Engineer: The target is the B5 domain of the phenylalanine--tRNA ligase beta subunit from Pongo abelii.

Target sequence: LAYRKEMVRADLINKKVGIRETPENLAKLLTRMYLKSEVIGDGNQIEIEIPPTRADIIHACDIVEDAAIAYGYSNIQM

Starting minibinder, 93 residues: SRLARAKRHFGAFLDYAREKVEENAELRRFADGEFRRLFQRLADAVDDPGSSLEDVRRAVEALLDLFERRARAGSPAGNFFYQALSLVYRNTF

Folding the sequences together gives this model.
């Protein structure tokens, strides 16, 4: 099976998660969840490369979920 | 599927925790035998194609209990890992 590519707007992720991260930081967060991500186009789109092992990722809400988890990690203090 | 989602979330937690143990001496010292045993149990459940959702849940809950107990005992590292794993648990189950 081949890698899939998905497109999600950065402002959609921010709105659904309830945060205000830059598109670049959102791409970094998703990459930490094994979803290689790059900001493309006008800077408001994130292209996400989904490995063939990730059949559980079907809709944008699955991407939003991973972003929310990754964001939560960034707020945990030692 | 729910199992695949759980494996995704907790696989990411395992990698996050490994990175933190490597970066921070206090977290590294916290990673004793009981931590490593329960951590490995979760890693095994995540990696095994034959594991059930209940296998993953049980492994997570055992590790979460360890972290909670150590956080209640005043361990800053225990509290750190308790917060991290609780976040993932809450968003998975």
């Amino acid at each position: 099976l081949a890698y899939r590519k998905e497109m999600v707007r950065a402002d959609l992720i921010n709105k659904k998660v309830g945060i205000r991260e830059t598109p670049e930081n959102l791409a970094k967060l998703l990459t930490r969840m094994y979803l290689k991500s790059e900001v493309i186009g006008d800077g408001n789109q994130i292209e996400i490369e989904i490995p063939p092992t990730r059949a559980d990722i079907i809709h944008a809400c699955d991407i939003v979920e991973d972003a929310a988890i990754a964001y939560g990690y960034s707020n945990i203090q030692m | 599927s729910r199992l695949a989602r759980a494996k995704r979330h907790f696989g990411a937690f395992l990698d996050y925790a490994r990175e933190k143990v490597e970066e921070n001496a206090e977290l590294r010292r916290f990673a004793d035998g009981e931590f490593r045993r329960l951590f490995q149990r979760l890693a095994d459940a995540v990696d095994d194609p034959g594991s059930s959702l209940e296998d993953v849940r049980r492994a997570v809950e055992a590790l979460l209990d360890l972290f909670e107990r150590r956080a209640r005992a005043g361990s800053p590292a225990g509290n750190f890992f308790y917060q991290a794993l609780s976040l993932v648990y809450r968003n998975t189950f």

What is the site like?

Analyst: It spans target helices and loops, mixing hydrophobic residues (Met33, Tyr34, Ile69, Tyr73, Ile76, Met78) with charged ones (Arg32, Arg54, Asp56, Glu65, Asp66). All structures and outcomes here are computed, with nothing measured experimentally. The starting design, our first reference, has no reliably predicted placement on the target.

Engineer: Each candidate is built on the reference, the best design so far, and compared with it. What do p.Tyr16Trp, p.Ala77Arg and p.Phe80Leu do?

Analyst: They are predicted to bring no improvement. With these changes in helices 1 and 5, the binder still lacks a dependable pose.

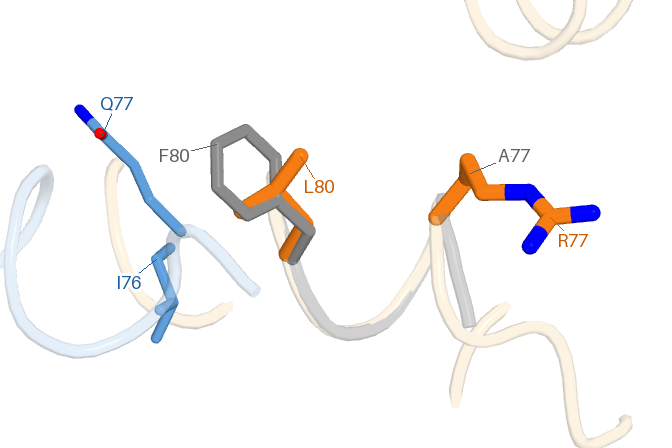
Changes p.Phe80Leu and p.Ala77Arg near target Ile76 and Gln77, with old side chains gray, new ones orange and target residues blue. Each close-up shows one of several predicted models, with close polar atoms joined by dashes; a bond that most other predictions lack is treated as absent in the text.

Engineer: And p.Tyr16Phe, p.Pro76Leu and p.Ala84Phe?

Analyst: Predicted binding is just as poor. Making those same helices more hydrophobic leaves the placement uncertain.

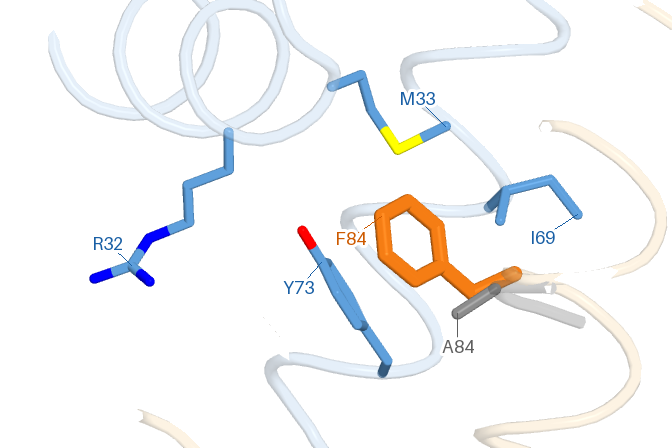
Change p.Ala84Phe with target Arg32, Met33, Ile69 and Tyr73.

Engineer: What about p.Ser1Asp, p.Gly11Leu and p.Val88Tyr?

Analyst: The computed result is no better. An acidic N-terminus and bulkier side chains on helices 1 and 5 yield no trustworthy interface.

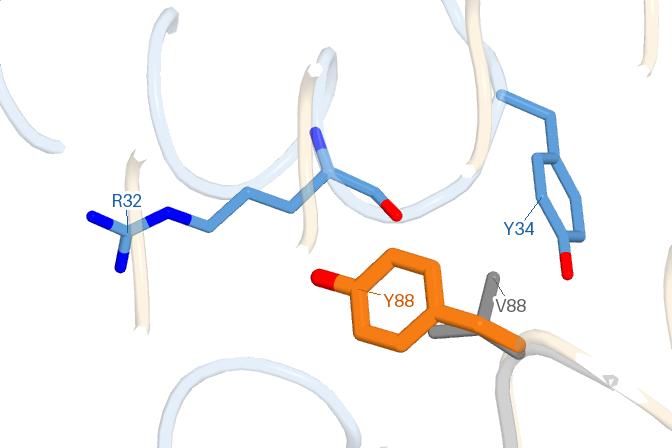
Change p.Val88Tyr with target Arg32 and Tyr34.

Engineer: How do p.Ser1Lys, p.Ala4Arg and p.His9Lys fare?

Analyst: They make no predicted difference. This added positive charge around the start of helix 1 does not settle the binder.

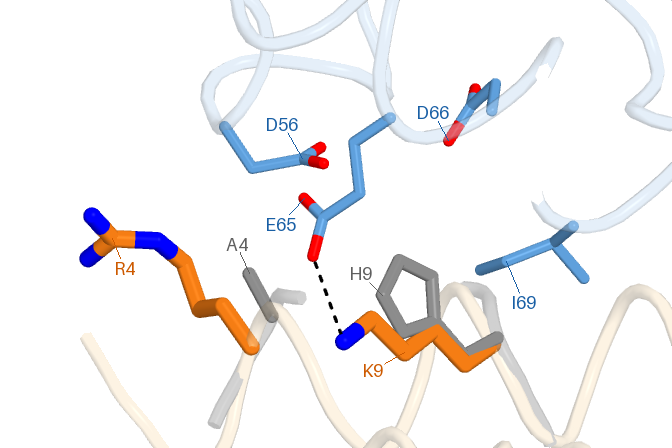
Changes p.His9Lys and p.Ala4Arg with target Asp56, Glu65, Asp66 and Ile69.

Engineer: And p.Ala77Phe, p.Gln83Met and p.Leu87His, all in helix 5?

Analyst: The candidate is predicted to bind equally poorly, with no reliable contacts to interpret. The starting design remains the reference.

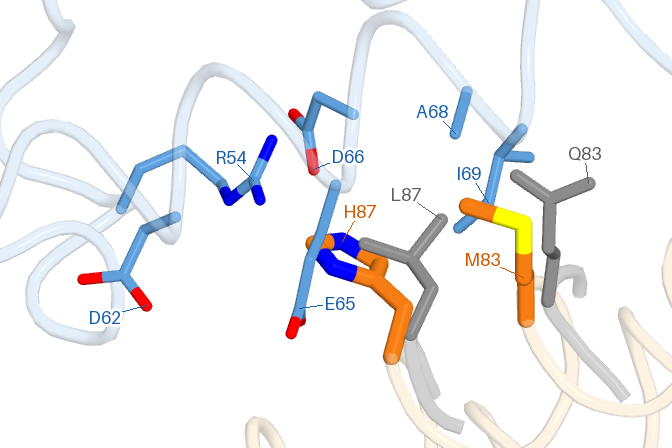
Changes p.Leu87His and p.Gln83Met with target residues including Glu65, Asp66 and Ile69.

Engineer: What happens with p.His9Arg, p.Gly11Lys and p.Val88Thr?

Analyst: This candidate is predicted to bind far better and becomes the reference. A defined pose appears. On helix 1, binder Arg9 forms salt bridges with target Glu65 and Asp66, hydrogen bonds to the Asp62 backbone, and lies against Met33 and Ile69. Binder Lys11 rests on target Tyr34, and Thr88 hydrogen bonds to target Tyr73. Arginine plausibly suits this patch because its stem covers hydrophobic surface while its tip reaches the acids, but no change is isolated here.

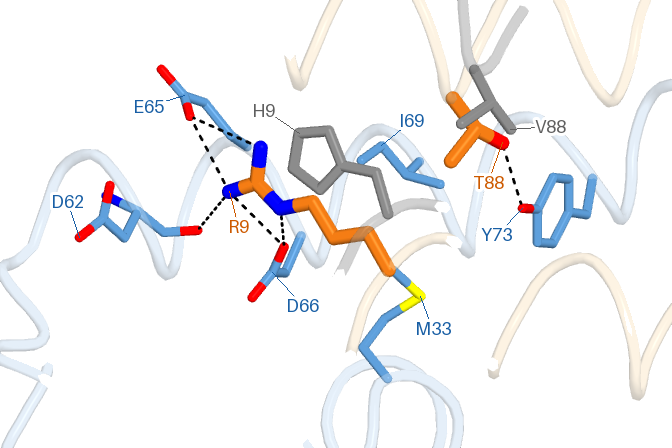
Changes p.His9Arg and p.Val88Thr with target residues including Glu65, Asp66 and Tyr73.

Engineer: What of p.Ala4Lys, p.Phe80Trp and p.Gln83Asp?

Analyst: Together they are computed to be unfavorable. Binder Lys4 reaches the target Thr53 backbone, and Trp80 adds a hydrogen bond to the target Ile76 backbone. However, binder Tyr16 loses its bond to the target Tyr73 backbone, and Glu26 and Leu87 leave target Met78 and Gly72. Those losses may outweigh the gains.

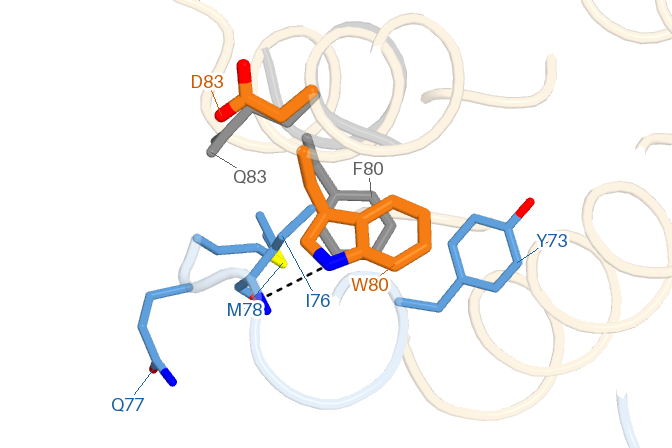
Changes p.Phe80Trp and p.Gln83Asp with target Tyr73, Ile76, Gln77 and Met78.

Engineer: And p.Thr88Val alone?

Analyst: It is predicted to be tolerated, with about the same binding, so the reference stays. The similarly sized valine trades the hydrogen bond to target Tyr73 for nonpolar contact. The earlier gain therefore seems to come from binder Arg9, Lys11 or both.

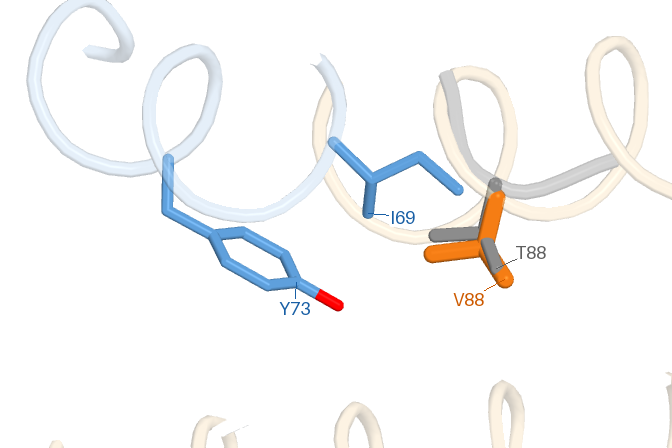
Change p.Thr88Val beside target Ile69 and Tyr73.

Engineer: What does p.Asn91Arg do?

Analyst: Predicted binding hardly moves, and the change is not kept. This helix 5 arginine retains contact with target Ile69 and adds a salt bridge to Glu65, but binder Arg9 loses its own bridge to that acid. The arginines may simply compete.

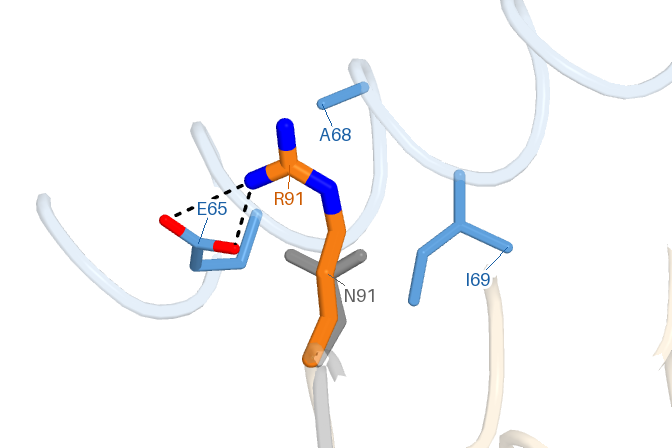
Change p.Asn91Arg with target Glu65, Ala68 and Ile69.

Engineer: How about p.Arg9Trp, p.Lys11Arg and p.Thr88Val?

Analyst: That set is predicted to be severely damaging, and the binder can no longer be placed reliably. Val88 is tolerated alone, so suspicion falls on helix 1, especially Trp9, which cannot form salt bridges with the target's acids.

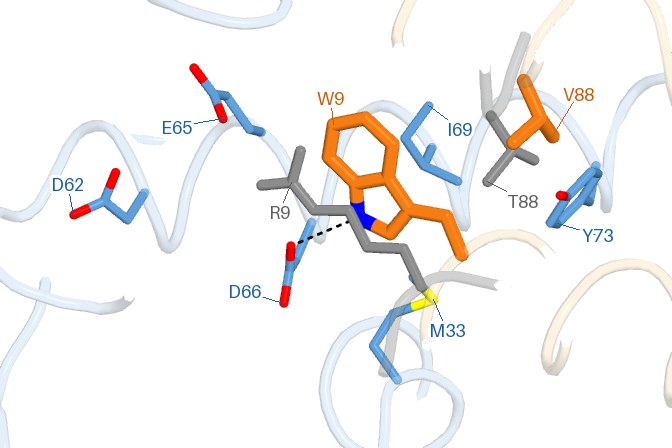
Changes p.Arg9Trp and p.Thr88Val with target residues including Glu65, Asp66 and Tyr73.

Engineer: And p.Ser1Arg, p.Arg5Lys and p.Ala12Glu?

Analyst: They are predicted to weaken binding greatly, leaving no dependable pose. In the reference, binder Ala12 nestles against target Met33 and Tyr34, where a larger, charged glutamate probably fits badly. Disturbing the salt bridge from binder Arg5 to target Asp62 could also contribute.

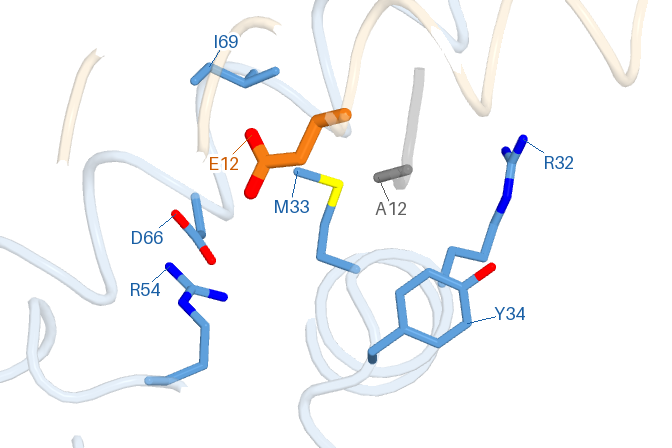
Change p.Ala12Glu with target residues including Met33 and Tyr34.

Engineer: What comes of p.Ser1Lys, p.Pro76Ile and p.Phe80Trp?

Analyst: The candidate is predicted to bind worse. The binder's new Ile76 meets target Met78, and Lys1 makes a backbone hydrogen bond to target Asp56, but Ala12 leaves target Tyr34. Both Trp80 candidates lose the hydrogen bond from binder Tyr16, hinting that the larger ring shifts the binder, though neither isolates it.

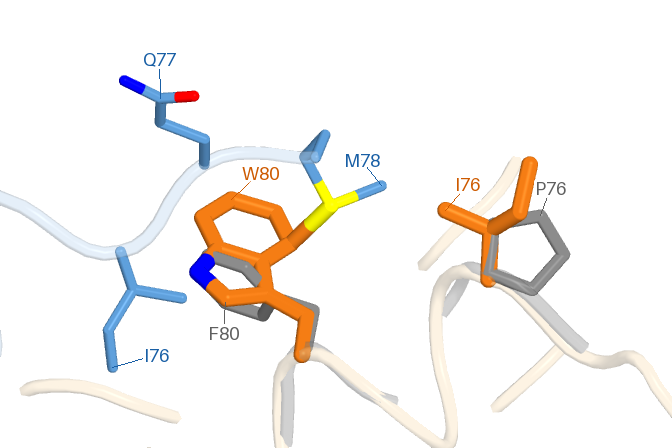
Changes p.Phe80Trp and p.Pro76Ile with target Ile76, Gln77 and Met78.

Engineer: What about p.Ser1His, p.Phe13Met and p.Tyr16Leu?

Analyst: These are computed to be unfavorable. Binder His1 touches target Asp56, and Met13 and Leu16 both contact target Tyr73. Leucine, however, lacks the hydroxyl for bonding to that residue's backbone, a plausible cost.

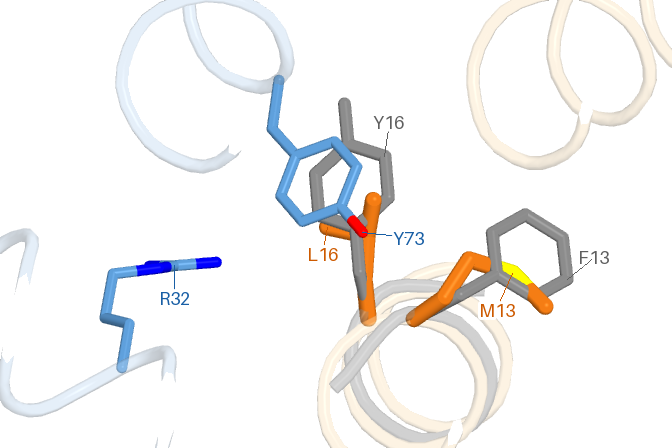
Changes p.Tyr16Leu and p.Phe13Met with target Arg32 and Tyr73.

Engineer: And p.Gln83Arg, p.Leu85Phe and p.Thr88Val?

Analyst: This helix 5 set is predicted to be slightly advantageous, and all three enter the reference. Binder Arg83 stays against target Ile76 and adds a hydrogen bond to the Gln77 backbone, perhaps through its longer reach. Binder Val88 contacts target Ile69 and Tyr73, while Phe85 makes no consistent target contact. The credit cannot be divided among them.

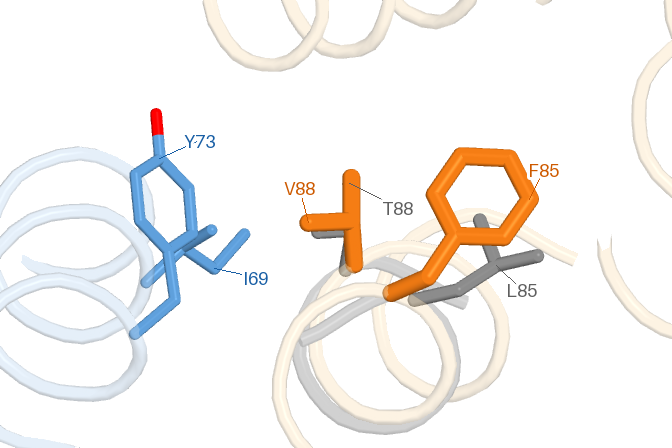
Changes p.Thr88Val and p.Leu85Phe with target Ile69 and Tyr73.

Engineer: How do p.Val21Ile, p.Gly78Ala and p.Tyr82Phe fare?

Analyst: They are predicted to weaken binding. None of these positions consistently touches the target before or after, so direct contacts do not explain it. Binder Arg8 ends up near the like charge of target Arg54, possibly through an indirect shift.

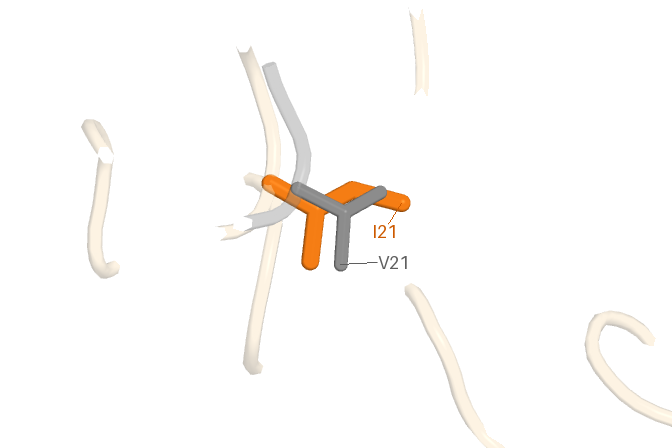
Change p.Val21Ile, with no target residue near enough to draw.

Engineer: What does p.Arg8Tyr do?

Analyst: It is predicted to strengthen binding greatly and joins the reference. On helix 1, the old arginine touches target Tyr34 and Leu35, bonds to the Met33 backbone and forms a salt bridge with Asp66. Tyrosine gives up those polar bonds and lies against target Tyr34, Pro51 and Arg54. This change is isolated, so the gain belongs to it. A neutral ring probably fills that loop surface better and avoids repelling target Arg54.

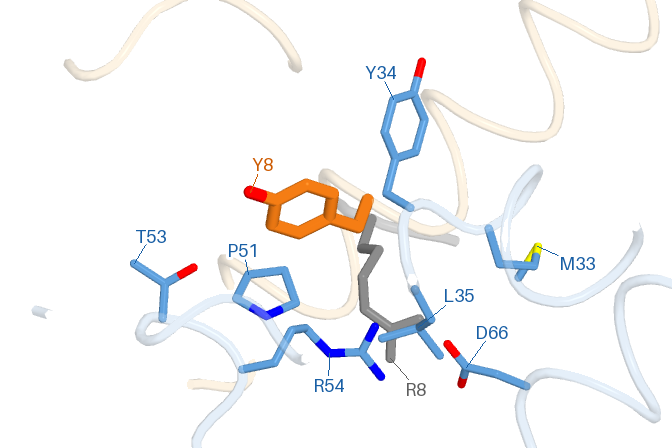
Change p.Arg8Tyr with target residues including Tyr34, Pro51 and Arg54.

Engineer: And p.Ala4Arg, p.Tyr8Arg and p.Arg9Tyr?

Analyst: The candidate is predicted to bind far worse, with no reliable placement. It removes both the ring at binder position 8 and the charge at 9, suggesting these roles cannot be swapped. Binder Arg4 might also crowd target Thr53.

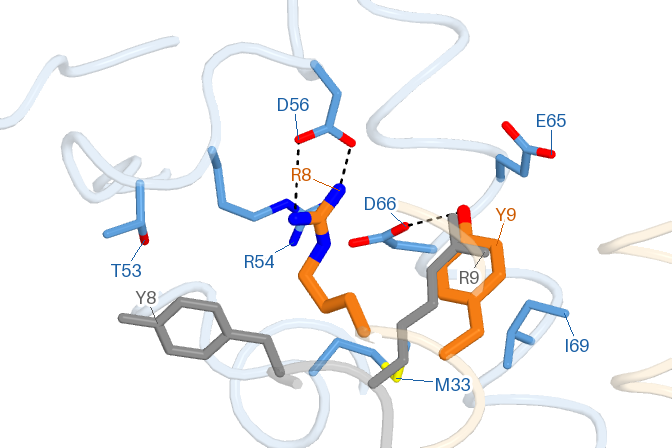
Changes p.Arg9Tyr and p.Tyr8Arg with target residues including Arg54, Glu65 and Asp66.

Engineer: What about p.Val88Ile?

Analyst: It is computed to be unfavorable. Isoleucine keeps contact with target Tyr73 but loses Ile69, and binder Tyr16 loses its hydrogen bond to the target backbone. Even one extra carbon seems to disturb the fit.

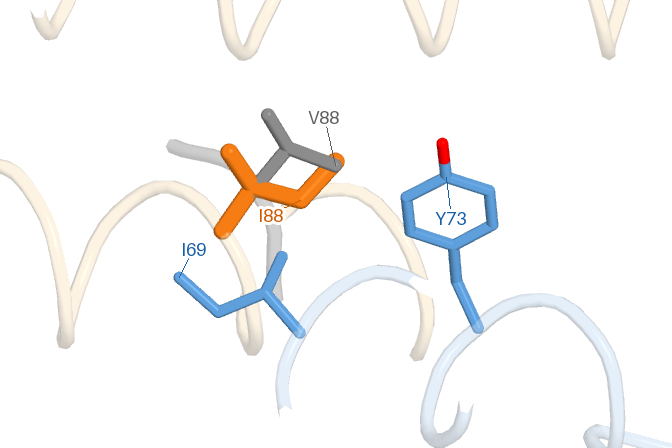
Change p.Val88Ile beside target Ile69 and Tyr73.

Engineer: And p.Tyr8Met, p.Leu27Val and p.Ala77Met?

Analyst: They are predicted to be damaging. Binder Met8 still meets target Tyr34 and Arg54 but misses Pro51. On helix 2, Val27 retains target Met78 while Glu26 loses it, and binder Met77 finds no steady partner. Losing the ring is a likely cause, though not isolated.

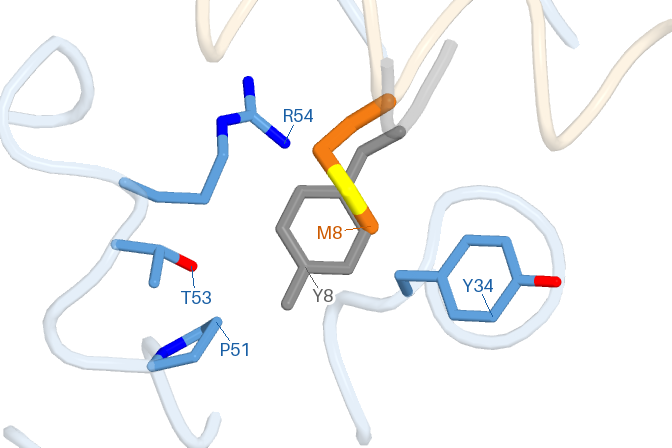
Change p.Tyr8Met with target Tyr34, Pro51, Thr53 and Arg54.

Engineer: Which design is best overall?

Analyst: The one carrying p.Arg8Tyr, p.His9Arg, p.Gly11Lys, p.Gln83Arg and p.Leu85Phe, with position 88 back at valine. It is predicted to bind far better than the start, with a confidently modelled interface.

Final sequence: SRLARAKYRFKAFLDYAREKVEENAELRRFADGEFRRLFQRLADAVDDPGSSLEDVRRAVEALLDLFERRARAGSPAGNFFYRAFSLVYRNTF

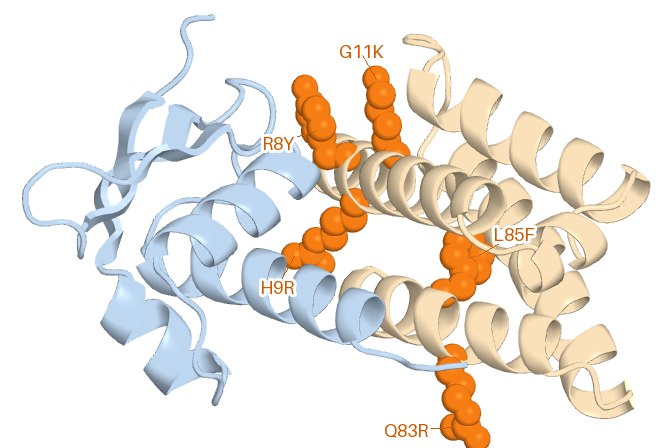
The final complex, with the target pale blue, the binder pale orange and side chains that differ from the start as orange spheres.

Engineer: So what does this target want from a binder?

Analyst: On helix 1, the predictions favor tyrosine at 8 against target Tyr34, Pro51 and Arg54, and arginine at 9 for target Glu65 and Asp66. They also favor Lys11 and a small Ala12 beside target Tyr34, and Tyr16 bonding to the target Tyr73 backbone. On helix 5, they favor Phe80 and Arg83 along the loop around target Ile76, and a compact valine or threonine at 88 beside target Tyr73. Positions 8 and 88 have support from single changes, while the rest are inferred from grouped ones.

The predictions argue against an aromatic at 9, an acid at 12, extra bulk at 80 or 88, and new contacts that come at the expense of existing ones.